The target was the pyrroline-5-carboxylate reductase catalytic N-terminal domain-containing protein from Halomonas.

Target sequence: MASRVTFIGAGNMASAIIGGMIDSGHPATGITATSPSDAFLAPIHERYGIRTNTDNAAAVRDADVVVLAVKPQVMREVCEA

Starting minibinder sequence: SAEEVREIARLARENGAFVILVAENALDHAPEITKIVEEVLRTGESPEDVEDEDGPWAKVIPKLN

This is the structural model for those sequences.
């Protein structure tokens, strides 16, 4: 059963989605958030109890779904390619 | 950068994952994105891309074979 989700990026968008998933009953142990900076990871971990990592490749290796939070300009570039 | 995003997406897909791209400015759509994530986890299906008049705010990239 697919149950592991990794969020690349630990900003407001990631926090909102993680909060919604936990409210729906998704186990916090099945969620990993990554950021280059521990400073952005600590609030999410403290609030939701999810896993954190600063290494994107390690976090992605075990994920069933990867959510990438990107700037709108980057979204357009990726979608238009 | 877009290149970094594509590299992460490629790595994730090689490990058998779905990749969901979400726009950071689409906070108003966070509840819909949460439903998309949960639906993909539950069904393993890739829904259609979602966008509005201002452009795309979420895209599901299907897993590799």
């Amino acid at each position: 059963m697919a149950s592991r989700v990794t969020f690349i990026g630990a900003g407001n968008m990631a926090s909102a989605i993680i909060g919604g998933m936990i409210d729906s009953g998704h186990p916090a142990t099945g969620i990993t958030a990554t950021s280059p900076s521990d400073a952005f990871l600590a609030p999410i971990h403290e609030r939701y109890g999810i896993r954190t990592n600063t290494d994107n490749a390690a976090a992605v290796r075990d994920a069933d779904v990867v959510v990438l939070a990107v700037k709108p300009q980057v979204m357009r570039e990726v979608c238009e390619a | 950068s877009a290149e970094e995003v594509r590299e992460i997406a490629r790595l994730a897909r090689e490990n058998g994952a779905f990749v969901i791209l979400v726009a950071e400015n689409a906070l108003d759509h966070a509840p819909e994105i949460t439903k998309i994530v949960e639906e993909v986890l539950r069904t393993g299906e890739s829904p259609e891309d979602v966008e509005d008049e201002d452009g795309p705010w979420a895209k599901v990239i299907p897993k590799l074979n």

All structures and binding outcomes here came from computed predictions of the interface, with no experiment behind them.

## Step 1: position 23

The binder substitution p.Ala23Asp was predicted to bind about as tightly as the template (the best design so far, here the starting one). In the binder's first strand, alanine had only grazed target Met13, Val70 and Met75. Aspartate rested against target Pro72 and Met75, and binder Glu24 gained a salt bridge to target Lys71. Despite these contacts, the template stayed unchanged.

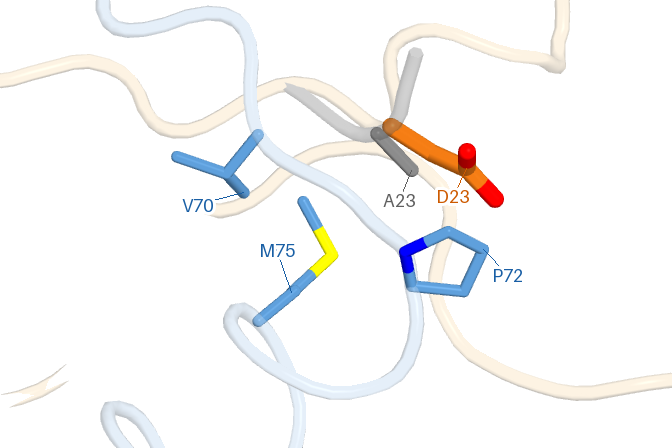
The p.Ala23Asp site with target Val70, Pro72 and Met75, showing the old side chain in gray, the new one in orange and target residues in blue. The close-ups each come from a single predicted structure, whose polar contacts are dashed; the text counts only contacts that most of the models share.

## Step 2: positions 18 and 38

The pair p.Phe18Lys + p.Glu38Leu left predicted binding about level and was not kept. Lysine preserved the first strand's hydrogen bonds to target Asp64 and Val66, which ran between backbones and so needed no particular side chain. In the second helix, Leu38 traded a hydrogen bond to target Ser24 for contact with target Met21, while binder Val37 shifted from target Val5 to Val67.

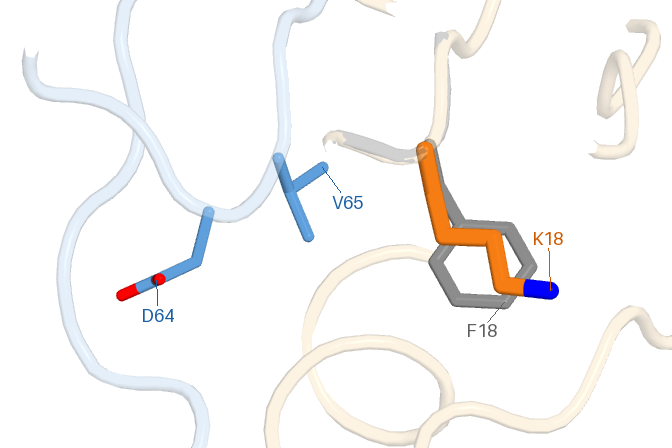
The p.Phe18Lys site beside target Asp64 and Val65.

## Step 3: positions 1 and 6

With p.Ser1His + p.Arg6Leu, predicted binding hardly moved, and the template stood. Either N-terminal residue only brushed target Val74. In the first helix, Leu6 could not supply arginine's hydrogen bond to the backbone of target Glu77, and binder Val5 lost contact with target Val78, suggesting that neither interaction was essential.

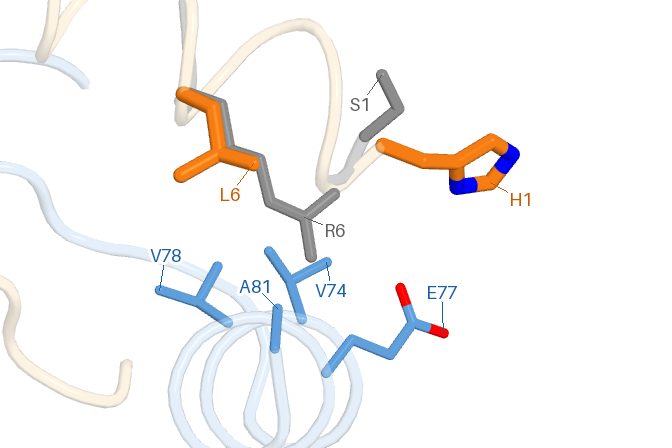
The p.Ser1His + p.Arg6Leu sites with target Val74, Glu77 and Val78.

## Step 4: position 38

On its own, p.Glu38Leu was predicted neither to boost nor to diminish binding, and was set aside. Nonpolar contact with target Met21 again replaced the hydrogen bond to target Ser24, possibly an even exchange. Elsewhere, binder Lys59 came away from target Cys79.

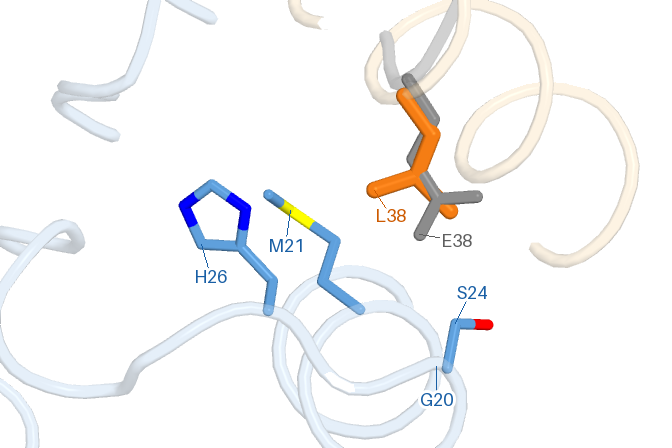
The p.Glu38Leu site with target Gly20, Met21, Ser24 and His26.

## Step 5: positions 11 and 41

The variant p.Leu11Met + p.Leu41Arg roughly matched the template in predicted binding and did not replace it. In the first helix, Met11 held on to target Ala57 but lost Val60. In the second, Arg41 gave up target Val5 and Val65, stayed against Ala2 and Ser3, and added hydrogen bonds to target His26 and the Ala2 backbone. The polar gains may have offset the hydrophobic losses.

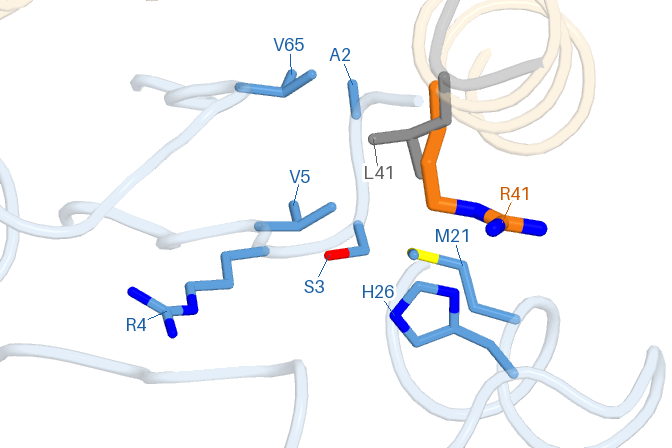
The p.Leu41Arg site with target Ala2, Ser3, Val5, His26 and Val65.

## Step 6: position 59

Predicted binding was essentially unchanged by p.Lys59Val, which was dropped. The long lysine in the binder's second strand had lain against target Cys79, whereas the shorter valine only skimmed target Met75 and Cys79. The lysine contact thus appeared to contribute little.

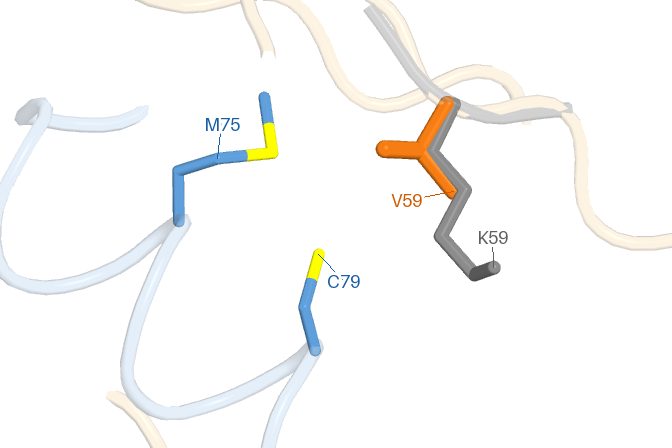
The p.Lys59Val site near target Met75 and Cys79.

## Step 7: positions 6 and 41

Combining p.Arg6Met + p.Leu41Thr made no clear difference to predicted binding, so the template remained. Met6 lacked the hydrogen bond to target Glu77 but leaned on target Val78, which binder Val5 released. Thr41, smaller and more polar than leucine, retained only target Ser3, adding a backbone hydrogen bond there. Leucine's hydrophobic contacts again seemed replaceable.

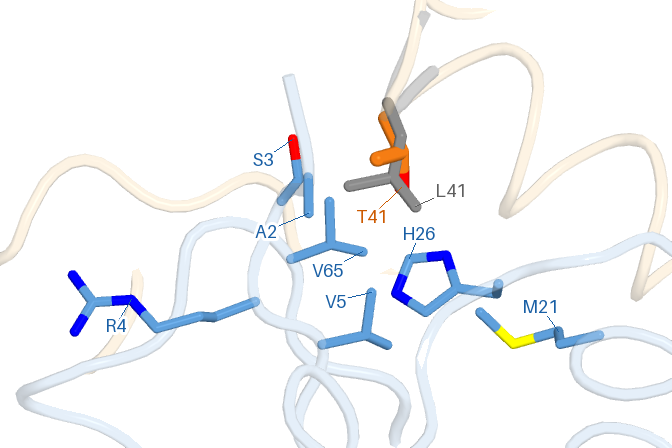
The p.Leu41Thr site with target Ala2, Ser3, Val5 and Val65.

## Step 8: positions 1 and 38

The pair p.Ser1Asp + p.Glu38Val was neutral for predicted binding and was not carried forward. Asp1 remained at the fringe of target Val74. Val38 lost the hydrogen bond to target Ser24 and scarcely reached Met21, while binder Leu27 lost target Asn12. With little to compensate for it, the Ser24 bond looked dispensable.

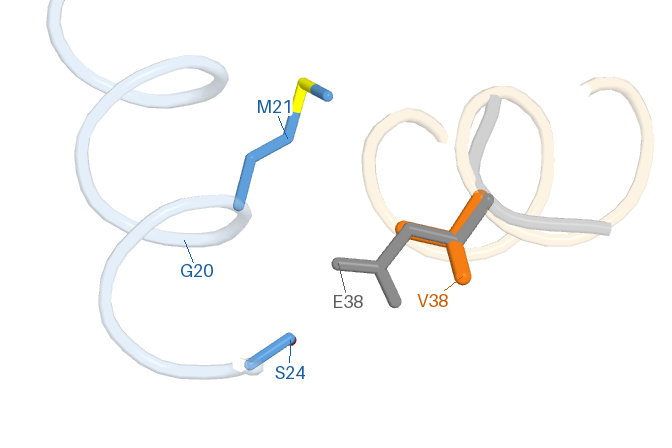
The p.Glu38Val site with target Gly20, Met21 and Ser24.

## Step 9: position 24

The charge reversal p.Glu24Lys was predicted to bind much like the template, which was retained. This loop residue still lay along target Ala69, Val70 and Lys71 and kept its backbone hydrogen bond with Val70. Backbone placement probably mattered more here than charge, even beside a target lysine.

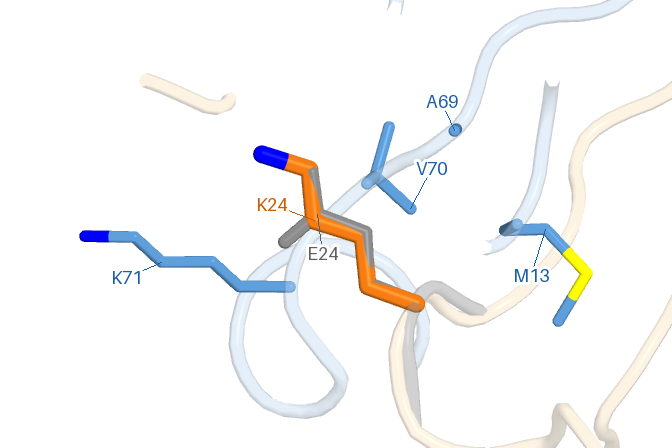
The p.Glu24Lys site with target Ala69, Val70 and Lys71.

## Step 10: position 21

The substitution p.Leu21Tyr was predicted to boost binding, and the variant became the template. Like leucine, this first-strand tyrosine sat against target Leu68, Met75 and Val78, and its larger aromatic ring may have filled that hydrophobic patch more fully. Binder Ala23 gained contact with target Met75. Meanwhile, binder Val5 lost target Val78, and binder Arg6 lost its hydrogen bond to target Glu77.

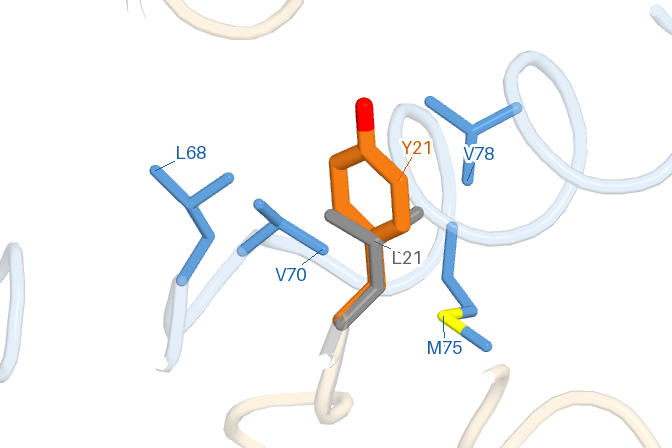
The p.Leu21Tyr site with target Leu68, Val70, Met75 and Val78.

## Step 11: positions 23 and 57

Adding p.Ala23Asp + p.Trp57Val gave a design predicted to bind more tightly, and both substitutions joined Tyr21 in the template. Position 23 switched its contact from target Met75 to Pro72. In the second strand, tryptophan and valine alike made only glancing contact with target Met75. Asp23 had been neutral in step 1, so the gain could have come from Val57, from Asp23 in the presence of Tyr21, or from the combination.

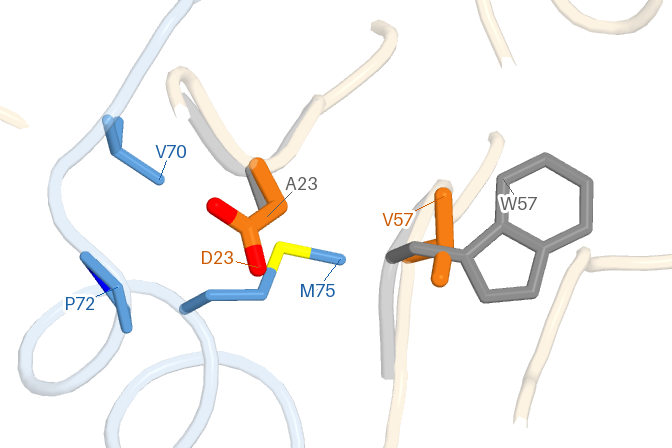
The p.Ala23Asp + p.Trp57Val sites with target Val70, Pro72 and Met75.

## Step 12: positions 3 and 54

Together, p.Glu3Gly + p.Asp54Asn were predicted to boost binding and were carried forward. Neither position 3, in the first helix, nor position 54, in a loop, touched the target consistently before or after, so the contacts did not explain the result. Each substitution removed a negative charge, but an electrostatic cause remained conjecture, and neither was tested alone.

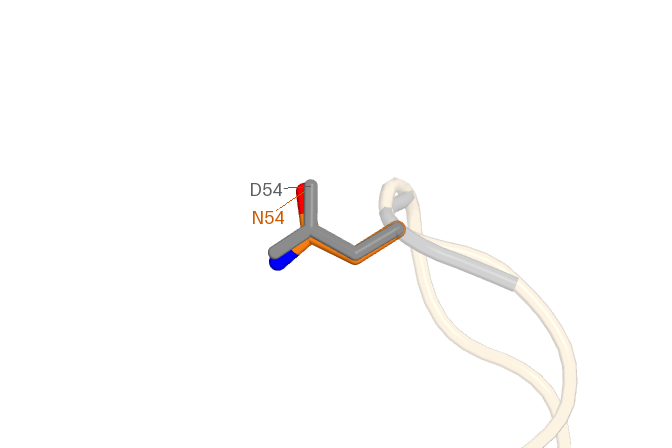
The p.Asp54Asn site, with no target residue near enough to draw.

## Step 13: position 8

No appreciable change in predicted binding followed p.Ile8Leu, and the template kept isoleucine. From the first helix, leucine still met target Asn56 and Leu68 but lost the target's own Ile8, and binder Val40 lost target Val65. The site apparently tolerated a differently branched hydrophobic side chain.

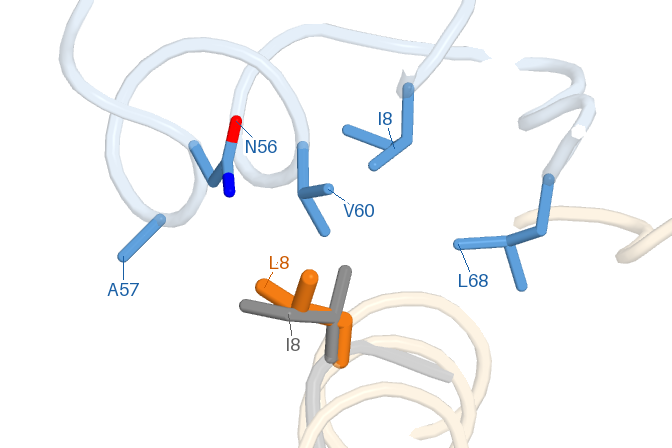
The p.Ile8Leu site with target Ile8, Asn56 and Leu68.

## Step 14: positions 5 and 6

The variant p.Val5Met + p.Arg6Val was predicted to bind on a par with the template and was not adopted. The longer Met5 reached target Ile8 and Leu68 in addition to Val70 and Val74, while position 6 stayed marginal to target Val78. Wider hydrophobic contact brought no evident benefit in this pairing.

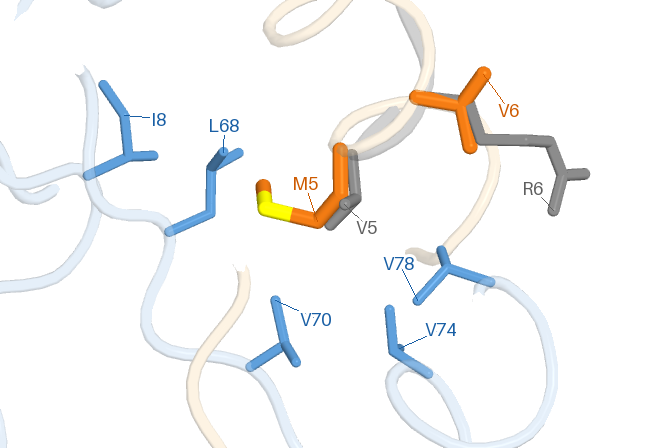
The p.Val5Met + p.Arg6Val sites with target Ile8, Leu68, Val70, Val74 and Val78.

## Step 15: position 2

With p.Ala2Ile, predicted binding held steady, as did the template. Near the start of the first helix, isoleucine settled against target Val74 and Glu77, which alanine had hardly reached. Binder Val40 lost target Val65, so the changes may have cancelled, or both may have been minor.

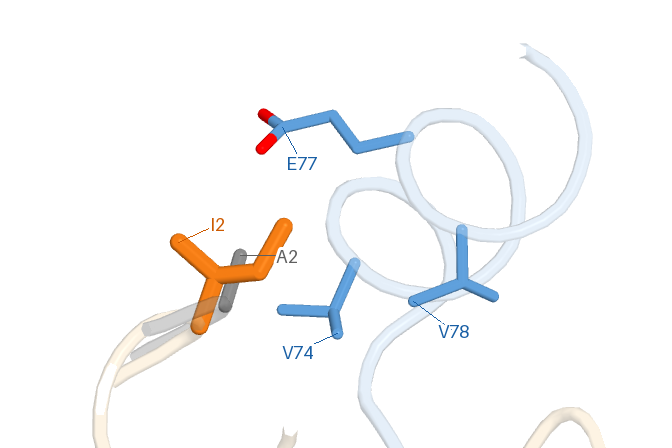
The p.Ala2Ile site with target Val74, Glu77 and Val78.

## Step 16: position 56

The substitution p.Pro56Met had little effect on predicted binding and was left out. Both residues contacted target Met75 and Cys79 from the second strand, suggesting that a nonpolar surface sufficed without proline's rigid ring.

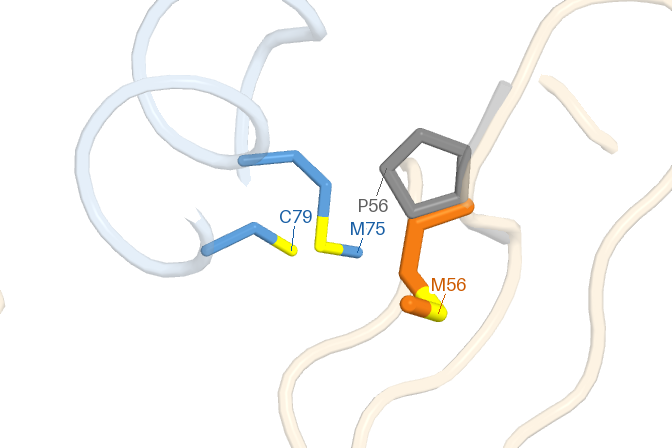
The p.Pro56Met site with target Met75 and Cys79.

## Step 17: positions 23 and 30

The variant p.Asp23Thr + p.Ala30Gln was predicted to bind far more weakly and was rejected. Thr23 touched target Met75 as well as Pro72. In the second helix, Gln30 pressed against target Ala16 and Ile17, which alanine had merely grazed. Binder Glu24 lost its contacts with target Ala69 and Val70, including the backbone hydrogen bond, although binder Val5 and Arg6 engaged target Val78 and Arg6 again bonded to target Glu77.

A larger polar residue against a nonpolar target helix may have displaced the binder, or threonine may have disturbed the end of the paired strand. Neither substitution was tested separately.

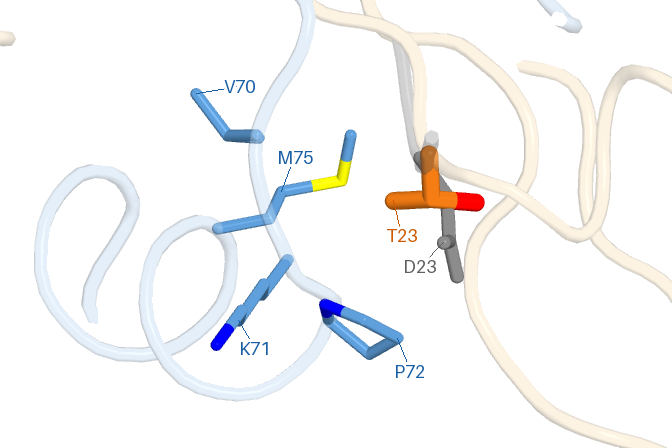
The p.Asp23Thr site with target Val70, Lys71, Pro72 and Met75.

## The resulting design and the target's preferences

The best design was the template from step 12, carrying p.Glu3Gly + p.Leu21Tyr + p.Ala23Asp + p.Asp54Asn + p.Trp57Val. It was predicted to bind far more tightly than the starting design, with a confidently modelled interface.

Final sequence: SAGEVREIARLARENGAFVIYVDENALDHAPEITKIVEEVLRTGESPEDVEDENGPVAKVIPKLN

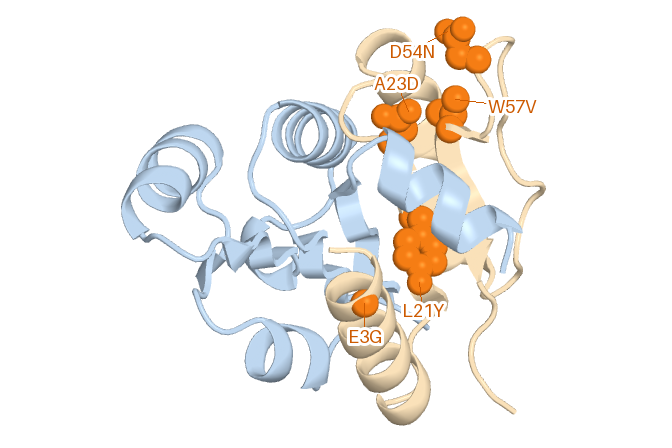
The whole final complex, with the target in pale blue, the binder in pale orange and side chains that differ from the start as orange spheres.

The predictions favored a binder that paired its backbone with the target's strand, through binder positions 18, 20, 22 and 24 and target Asp64, Val66, Leu68 and Val70. Positions 18 and 24 accepted lysine, while binder Ile20 and Val22, never varied, supplied nonpolar contacts. Tyrosine at 21, against target Leu68, Met75 and Val78, was the only substitution predicted to boost binding by itself. Asp23 with Val57, and Gly3 with Asn54, were favored as pairs.

Around the strand, the favored design used mostly hydrophobic side chains: Val5, Ile8, Leu11 and Ala12 in the binder's first helix, Leu27, Ile33, Thr34, Val37, Val40 and Leu41 in its second, and Pro56 in its second strand. Binder positions 1, 6, 38 and 41 tolerated varied chemistry, and extra contacts from positions 2 and 5 brought no clear predicted gain. The change to avoid was Thr23 combined with Gln30 and, by inference, anything that pulls the binder's backbone at position 24 away from target Val70.